Student: The target is a DUF2513 domain-containing protein from Pseudomonas, with this sequence: MRRDNELIFRVLSCIESGLDPLGSSYSEILQQLEHDYGVSGDCERVGDLQKSLEYQLEVLEDAAFVKKYSAHYDSPDKIFYRLMWSGHEYLDDKRKSCA
The starting antibody, heavy-chain variable domain then light-chain variable domain, is: VH: QVQLQESGPGLVKPSETLSLTCTVSGGSILENNYYSGWIRQPPGKGLEWIGSIDDNGTTYYNPSLKSRVTISVDTSKNQFSLKMNSMTAADTAVYYCARAKISYISLSSPYKGGHLVYWGQGTLVTVSS VL: QSALTQPPSVSGAPGQRVAISCTGSSAKIGASNYVHWYQQLPRTAPKLLIYGSSRRLSGVPDRFSGSQSGTSASLVITGLQPEDEADYFCQSYDSSLGVWVFGTGTKVTVL
All structures and outcomes here are computed, not measured: each effect comes from comparing how a structure prediction model scores the interfaces. Residues are numbered sequentially along each chain.

The first mutant carries heavy-chain H115M and light-chain S53T. Heavy-chain His115, in the third heavy-chain loop (CDR-H3), hydrogen-bonds to the backbone of target Ser17 and lies against target Ser17 and Leu19. Light-chain Ser53, in CDR-L2, only grazes target His35. Is this mutant an improvement over the parent sequence?

Tutor: Yes, a predicted improvement, so both substitutions are carried forward. Met115 keeps its contact with target Ser17 but loses the hydrogen bond and the contact with Leu19, while Thr53 still only grazes His35. Elsewhere, light-chain Arg55 gains a hydrogen bond to target Gln32. These contacts don't clearly explain the gain, and the two substitutions aren't separated.

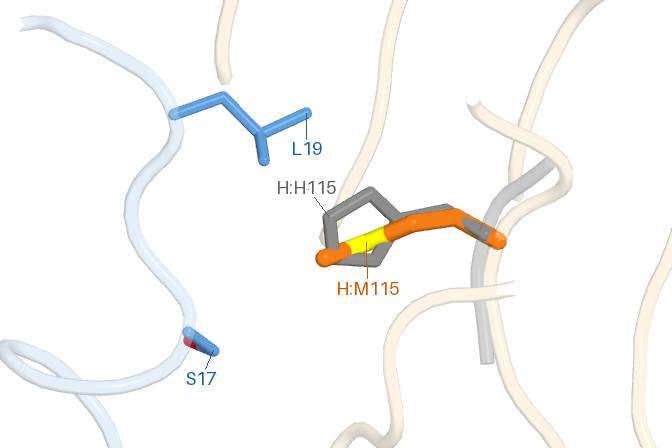
Heavy-chain H115M, with the old side chain in gray, the new one in orange, and target Ser17 and Leu19 in blue. Throughout, dashed lines are the polar contacts of just the one model drawn; only those that persist from model to model count as bonds in the text.

Student: Next come heavy-chain K101T and light-chain G52E. Heavy-chain Lys101, in CDR-H3, hydrogen-bonds to the backbone of target Glu16 and Gly18 and rests against Ser17 and Leu19. The backbone of light-chain Gly52, in CDR-L2, hydrogen-bonds to target Gln32. Is the target bound less tightly?

Tutor: Yes, much less tightly, by prediction, and the parent sequence stands. The model no longer places the antibody confidently on the target, so there are no new contacts to read. Threonine is shorter than lysine and uncharged, so it probably can't replace Lys101's reach, but G52E may share the blame.

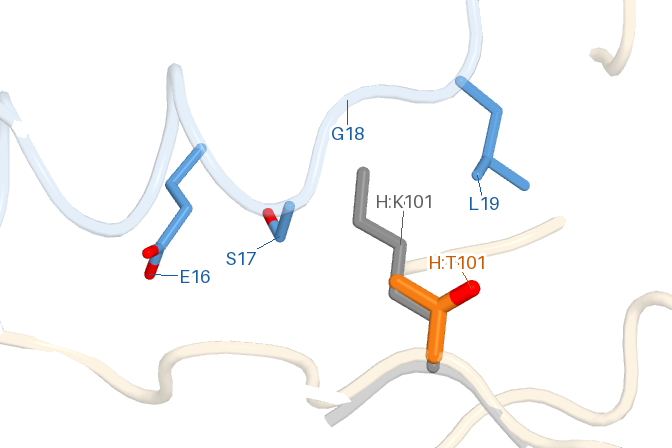
Heavy-chain K101T, laid onto the parent sequence's placement near target Glu16, Ser17, Gly18 and Leu19.

Student: Now heavy-chain K101Y, I102W and M115S, all in CDR-H3. Lys101 has the contacts just described, Ile102 has no steady contact with the target, and Met115 lies against target Ser17. Where does this mutant stand relative to the parent sequence?

Tutor: Far behind it, according to the predictions, so none of the three is kept. Again the placement is too uncertain to give contacts. Tyrosine brings size but not lysine's positive charge, which may matter here. The other two substitutions can't be ruled out as causes.

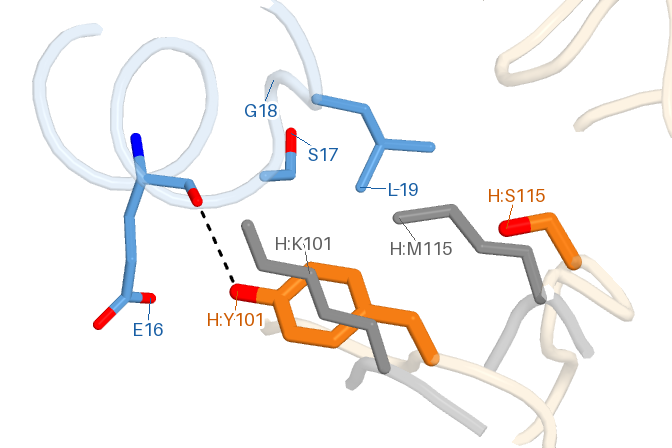
Heavy-chain K101Y and M115S, near target Glu16, Ser17, Gly18 and Leu19.

Student: On the light chain, take Y34L and Y51S. Tyr34, in CDR-L1, lies against target Gln32, His35 and Asp36 and hydrogen-bonds to Asp36. Tyr51, a framework residue, rests on target Gly18 and Leu19 and hydrogen-bonds to the backbone of Leu19. Should I worry about binding?

Tutor: Yes, binding is predicted to worsen greatly, and both tyrosines stay. No confident placement survives. A likely reason is that each tyrosine combines an aromatic ring with a hydroxyl, and neither leucine nor serine offers both. Which loss hurts more can't be told from this pair.

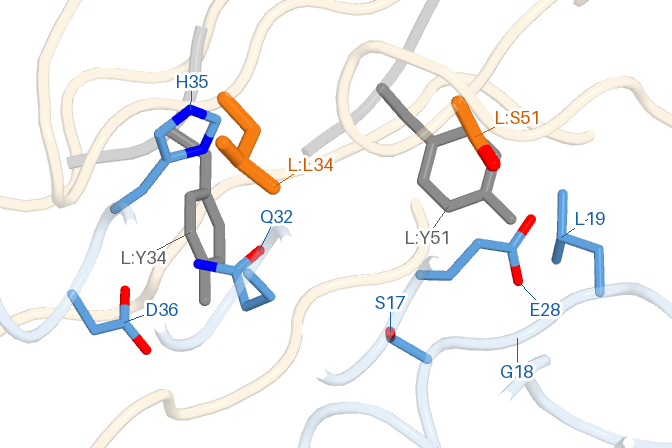
Light-chain Y34L and Y51S, near target residues including Gly18, Leu19, Gln32, His35 and Asp36.

Student: Two residues meet target Leu19 from different chains: heavy-chain Val117, in CDR-H3, and light-chain Leu57, in CDR-L2. With V117F and L57W together, does the mutant retain less affinity than the parent sequence?

Tutor: Yes, it is predicted to retain far less, so the parent sequence is unchanged. The model loses its confident placement here too. Both replacements are nonpolar enough for Leu19, so their bulk may be the trouble, though the pair doesn't show whether one or both are at fault.

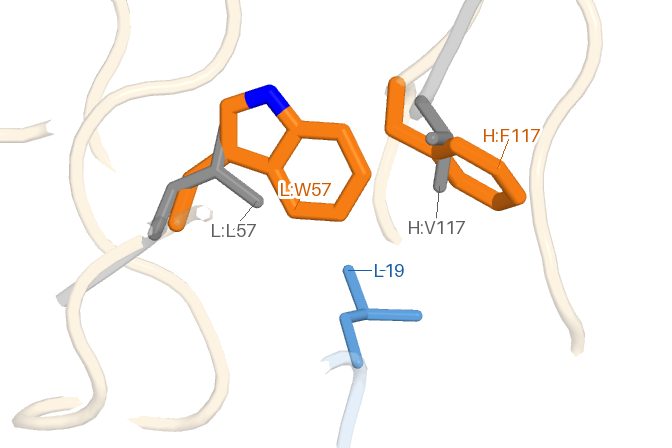
Light-chain L57W and heavy-chain V117F, near target Leu19.

Student: Consider heavy-chain S106T and L107N, neighbors in CDR-H3. Ser106 just grazes target Glu6, Phe9 and Arg10, while Leu107 lies against Glu6, Phe9 and Lys94. Is that mutant an improvement?

Tutor: No, it's a predicted step backward, and neither substitution is carried forward. Asn107 keeps only the contact with target Phe9, and Thr106 still grazes Phe9 and Arg10. Heavy-chain Lys101 also loses its contact with Leu19. Polar asparagine probably suits the aromatic Phe9 less well than leucine does, but S106T came along with it.

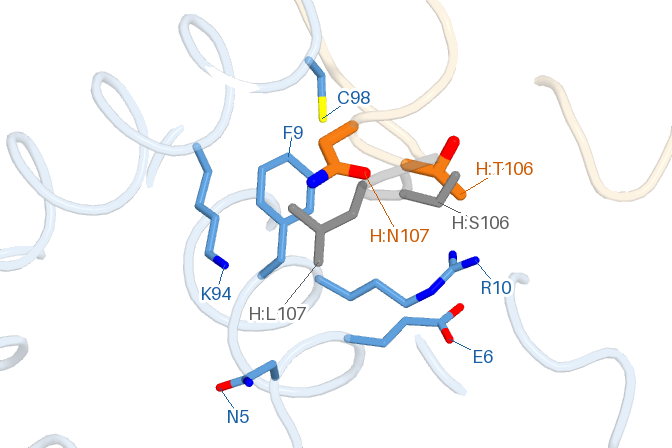
Heavy-chain L107N and S106T, near target residues including Glu6, Phe9, Arg10 and Lys94.

Student: Light-chain Y34L returns, this time with heavy-chain V117R. Tyr34 still touches target Gln32, His35 and Asp36, with its hydrogen bond to Asp36, and Val117 still touches Leu19. Will the target be bound less tightly?

Tutor: Yes, much less tightly, the model predicts, so the parent sequence stays. Here the new contacts are readable: Arg117 still lies against target Leu19, but Leu34 merely grazes Gln32 and His35. Leucine has no polar group to hydrogen-bond with Asp36, a plausible part of the loss. Heavy-chain Met115 also loses Ser17, and light-chain Arg55 its hydrogen bond to Gln32.

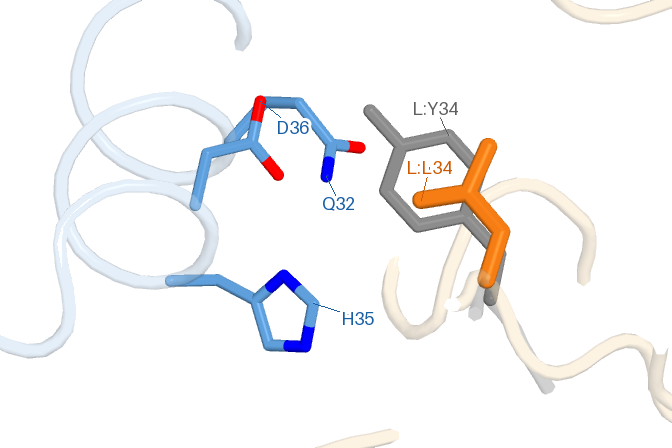
Light-chain Y34L, near target Gln32, His35 and Asp36.

Student: What about heavy-chain S103Y with S106V, both in CDR-H3? Ser103 grazes target Ser17, and Ser106 grazes Glu6, Phe9 and Arg10. Where does the mutant stand?

Tutor: About level with the parent sequence, by prediction, so it isn't adopted. Tyr103 does gain contacts with target Ser17 and Gln32, including a hydrogen bond to Gln32, and heavy-chain Leu107 reaches Cys98. But Val106 touches nothing steadily, Asn33 loses its hydrogen bond to Glu16, Leu107 loses Glu6, and Met115 loses Ser17. The gains and losses probably offset each other.

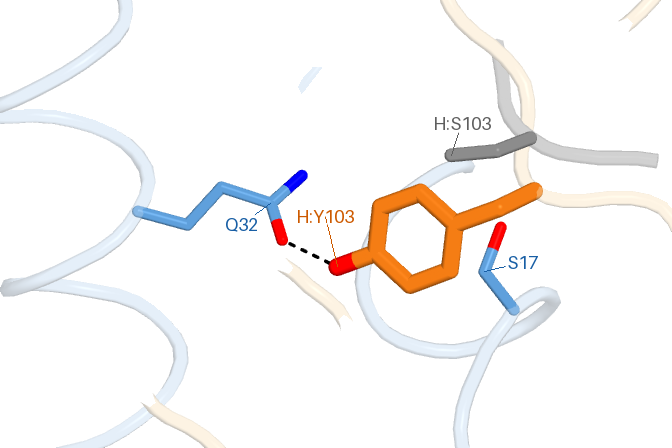
Heavy-chain S103Y, near target Ser17 and Gln32.

Student: Heavy-chain N56S comes with light-chain Y34S. Asn56, in CDR-H2, has no steady contact with the target; Tyr34 has the contacts with Gln32, His35 and Asp36 described before. Should I be worried about this one?

Tutor: Yes, a large loss of binding is predicted, and the parent sequence keeps both residues. No confident placement remains. Serine keeps a hydroxyl but lacks tyrosine's ring and reach, which may be why it can't stand in at position 34. N56S isn't tested separately.

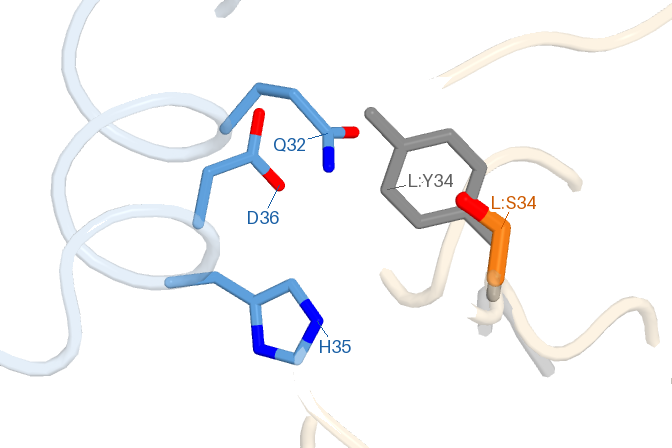
Light-chain Y34S, near target Gln32, His35 and Asp36.

Student: Heavy-chain G114A, in CDR-H3, pairs with light-chain W100F, in CDR-L3. Neither original residue steadily touches the target. Does the mutant retain less affinity?

Tutor: No, it is predicted to retain about the same, so the parent sequence doesn't change. The new residues don't touch the target either. Around them, heavy-chain Ser106 gains hydrogen bonds to target Glu6 and Arg10, and the backbone of Ser108 gains one to Glu6. Against that, Asn33 loses Glu16, Met115 loses Ser17, and light-chain Arg55 loses its hydrogen bond to Gln32. A rough balance would fit the result.

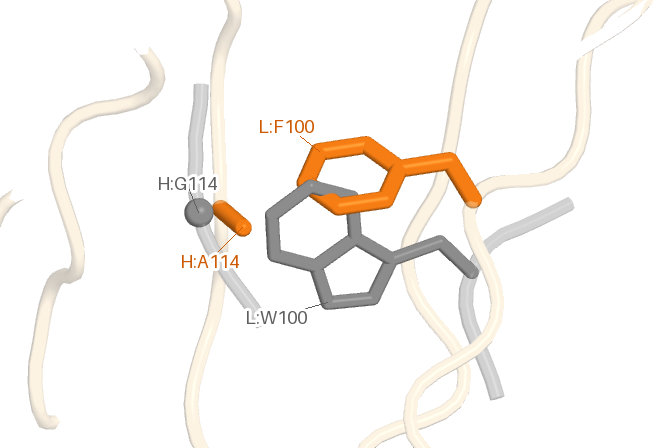
Heavy-chain G114A and light-chain W100F, with no target residue close enough to be drawn.

Student: Now heavy-chain Y111G and light-chain S54V. Tyr111, in CDR-H3, makes no steady contact with the target, and Ser54, in CDR-L2, only grazes target Gln31. Is this an improvement?

Tutor: Yes, an improvement by prediction, and both substitutions join the parent sequence. Val54 now lies against target Gln31, Gln32 and His35, and light-chain Arg55 rests against Gln32. Arg55 does lose hydrogen bonds to Ser17 and Gln32, and Gln68 loses one to His35. Valine's larger nonpolar side chain may cover more of the target than serine's, though Y111G could also contribute.

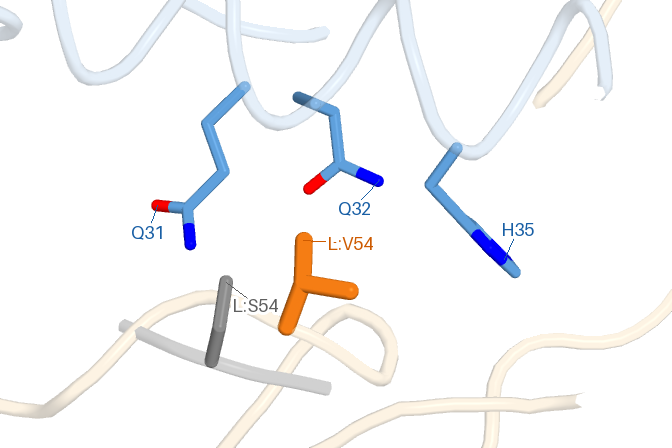
Light-chain S54V, near target Gln31, Gln32 and His35.

Student: Next, heavy-chain S106D with light-chain Y51W. Ser106 grazes target Glu6, Phe9 and Arg10. Tyr51 lies against Gly18 and Leu19 and hydrogen-bonds to the backbone of Leu19. Is binding less tight?

Tutor: Yes, much less tight, as modelled, so neither is kept. Asp106 does form a salt bridge with target Arg10, as opposite charges can. But Trp51 touches only Gly18, losing both its contact with Leu19 and the hydrogen bond, and heavy-chain Lys101 loses Leu19 as well. The new salt bridge apparently doesn't make up for those losses.

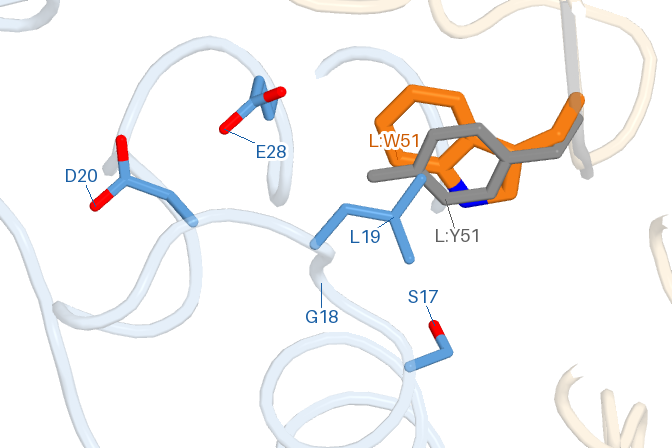
Light-chain Y51W, near target residues including Ser17, Gly18 and Leu19.

Student: Heavy-chain N33Y, in CDR-H1, comes with S106V. Asn33 hydrogen-bonds to target Glu16, and Ser106 has the same grazing contacts as before. Where does this mutant stand?

Tutor: Roughly level with the parent sequence, by prediction, and not carried forward. Tyr33 hydrogen-bonds to target Asp92 instead of Glu16, and Val106 grazes Phe9 and Arg10. Heavy-chain Leu107 gains Cys98, while Tyr104 loses Phe9. One polar contact seems to be traded for another.

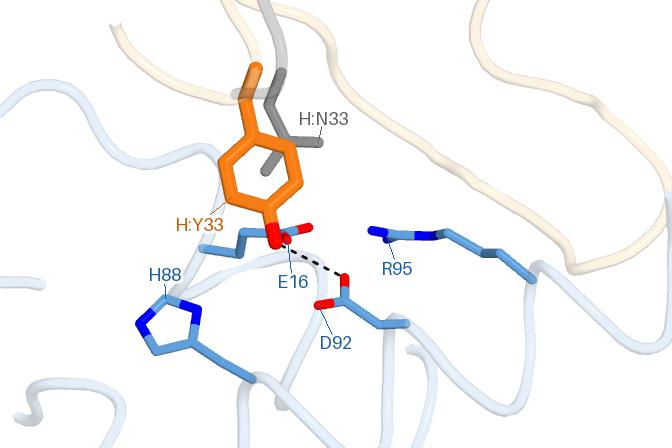
Heavy-chain N33Y, near target Glu16, His88, Asp92 and Arg95.

Student: This mutant combines heavy-chain N32G and M115H with light-chain T53S. Asn32, in CDR-H1, has no steady target contact. Met115 now lies against target Ser17 and Leu19, and Thr53 against His35. Should I worry?

Tutor: Yes, binding is predicted to worsen, so the parent sequence stands. His115 regains the hydrogen bond to the backbone of target Ser17 but loses Leu19. Ser53 still touches His35, and Gly32 touches nothing. Heavy-chain Asn33 gains contact with Glu16 and the backbone of Ile105 a hydrogen bond to Arg10, but light-chain Tyr51 loses its hydrogen bond to Leu19. Polar histidine may suit Leu19 less than methionine does, though three changes are mixed here.

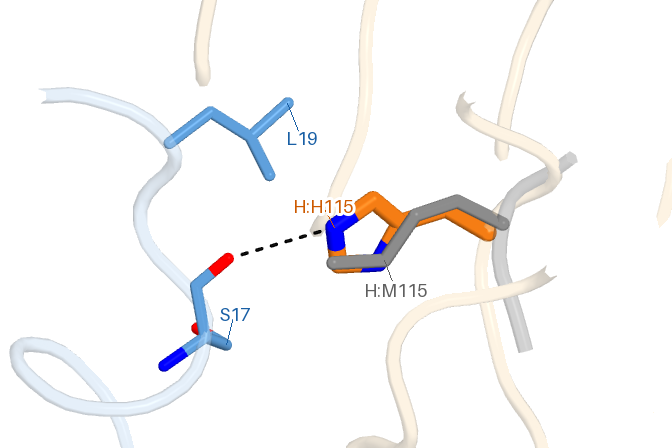
Heavy-chain M115H, near target Ser17 and Leu19.

Student: Try heavy-chain L107P and M115W with light-chain S58R. Leu107 lies against target Glu6, Phe9 and Lys94, Met115 against Ser17 and Leu19, and Ser58, in CDR-L2, grazes Asp20. Does this mutant retain less affinity?

Tutor: Yes, it is predicted to retain less, and none of the three is adopted. Arg58 forms a salt bridge with target Asp20, but Pro107 keeps only Phe9 and Trp115 only Ser17. Heavy-chain Lys101 also loses Gly18 and Leu19, and Tyr104 loses Phe9. The added charge pairing probably can't repay so much lost contact.

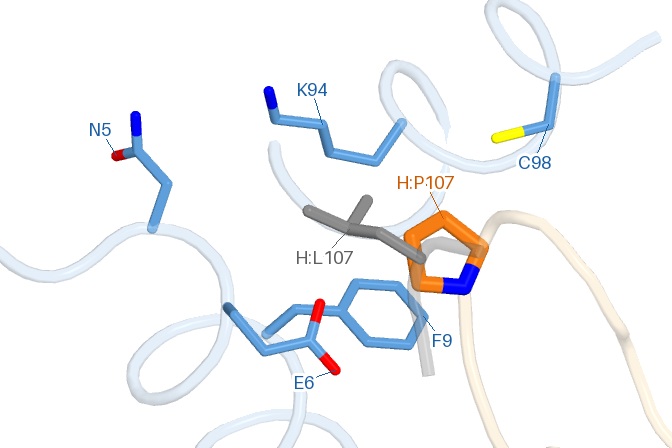
Heavy-chain L107P, near target residues including Glu6, Phe9 and Lys94.

Student: Heavy-chain K101L, I105Q and S106F all fall in CDR-H3. Lys101 hydrogen-bonds to the backbone of target Glu16 and Gly18 and touches Ser17 and Leu19. Ile105 grazes Phe9 and Arg10, and Ser106 grazes those two and Glu6. Is it an improvement?

Tutor: No, it's a large step backward, by prediction, and the parent sequence is unchanged. The model finds no confident placement. Leucine can touch nonpolar neighbors but cannot hydrogen-bond through its side chain as lysine does, a likely contributor. The other two changes remain possible causes.

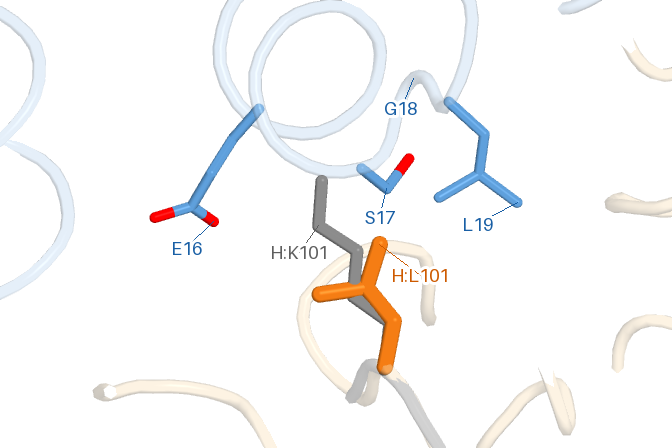
Heavy-chain K101L, laid onto the parent sequence's placement near target Glu16, Ser17, Gly18 and Leu19.

Student: Heavy-chain N32G appears again, now with A100G and G113D. Asn32 is in CDR-H1, the other two in CDR-H3, and none of the original residues steadily touches the target. Is the target bound less tightly?

Tutor: No, more tightly, the model predicts, so all three enter the parent sequence. The new residues don't touch the target either. Nearby, the backbone of heavy-chain Tyr104 gains a hydrogen bond to target Ser13, and Ser106 gains hydrogen bonds to Glu6 and Arg10, while Lys101 loses Leu19. The effect may be indirect, through the loop's shape, but the contacts don't say which substitution matters.

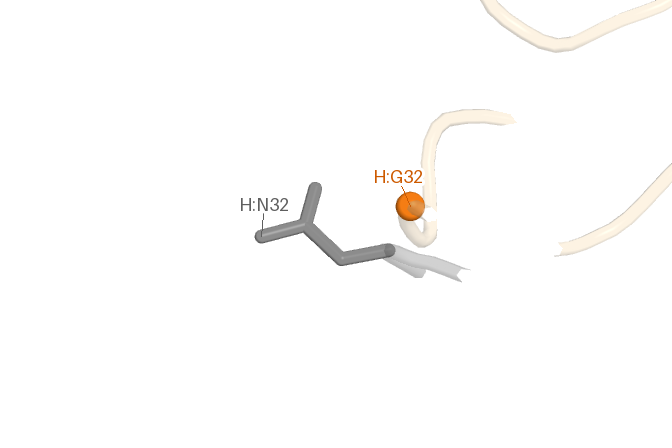
Heavy-chain N32G, with no target residue close enough to be drawn.

Student: And heavy-chain K101I with I105E? Lys101 now hydrogen-bonds to the backbone of target Glu16 and rests against Ser17, while Ile105 grazes Phe9 and Arg10. Where does this one stand?

Tutor: Far behind the parent sequence, by prediction, so it is dropped. Confident placement is lost once more. Isoleucine, like leucine, has no polar group to replace lysine's hydrogen bond, which may explain part of the loss; I105E may add to it.

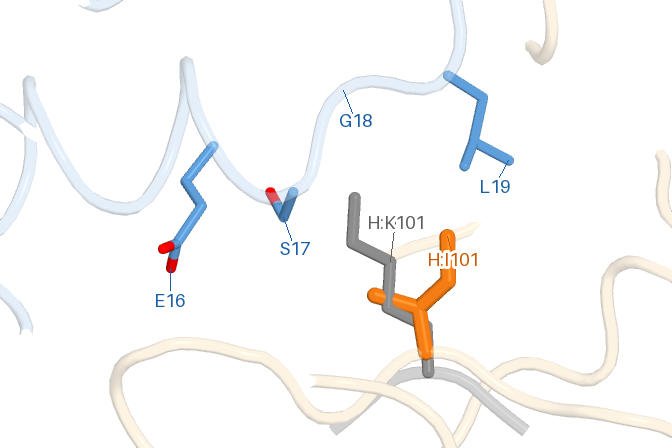
Heavy-chain K101I, laid onto the parent sequence's placement near target Glu16, Ser17, Gly18 and Leu19.

Student: So which design is the overall best?

Tutor: The one carrying heavy-chain N32G, A100G, Y111G, G113D and H115M, and light-chain S53T and S54V. It is predicted to bind far better than the starting antibody. Its sequence is: VH: QVQLQESGPGLVKPSETLSLTCTVSGGSILEGNYYSGWIRQPPGKGLEWIGSIDDNGTTYYNPSLKSRVTISVDTSKNQFSLKMNSMTAADTAVYYCARGKISYISLSSPGKDGMLVYWGQGTLVTVSS VL: QSALTQPPSVSGAPGQRVAISCTGSSAKIGASNYVHWYQQLPRTAPKLLIYGTVRRLSGVPDRFSGSQSGTSASLVITGLQPEDEADYFCQSYDSSLGVWVFGTGTKVTVL

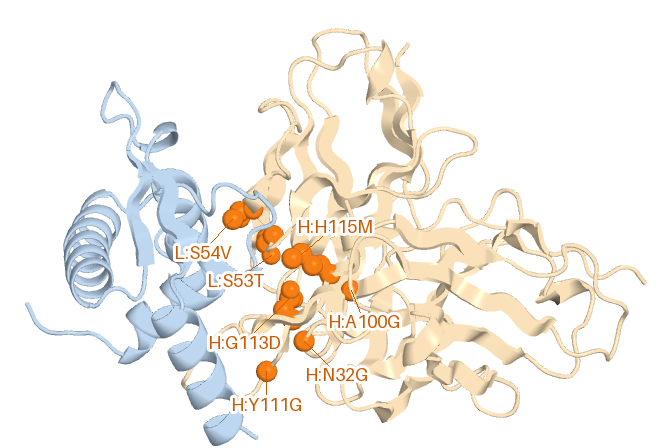
The whole final complex, with the target in pale blue, the antibody in pale orange, and side chains that differ from the start as orange spheres.

Student: What does this target want from a binder?

Tutor: The predictions favor a long, positively charged side chain at heavy-chain 101, facing target Glu16 and Ser17. Threonine, tyrosine, leucine and isoleucine all go with large losses there, though always alongside other changes. They also favor tyrosine at light-chain 34, by target His35 and Asp36, and at light-chain 51, by Gly18 and Leu19. Every replacement tried at either goes with a large loss, again in company.

Around target Leu19, modest nonpolar side chains look best: valine at heavy-chain 117 and leucine at light-chain 57. Methionine at heavy-chain 115 appears in better designs than histidine, serine or tryptophan, but is never isolated. Leucine at heavy-chain 107 suits target Phe9 and Lys94 better than asparagine or proline seems to, and valine at light-chain 54 probably helps cover Gln31, Gln32 and His35. Light-chain Arg55, with its salt bridge to target Glu28, looks like an anchor, but it is never varied.

Heavy-chain 33 and 103 seem more tolerant, and a new hydrogen bond there brings no predicted net gain. New salt bridges to target Arg10 or Asp20 don't rescue designs that lose contacts elsewhere. So the predictions favor protecting the lysine and the two tyrosines, avoiding bulk or charge beside Leu19, and exploring loop positions that don't touch the target, where changes can still help.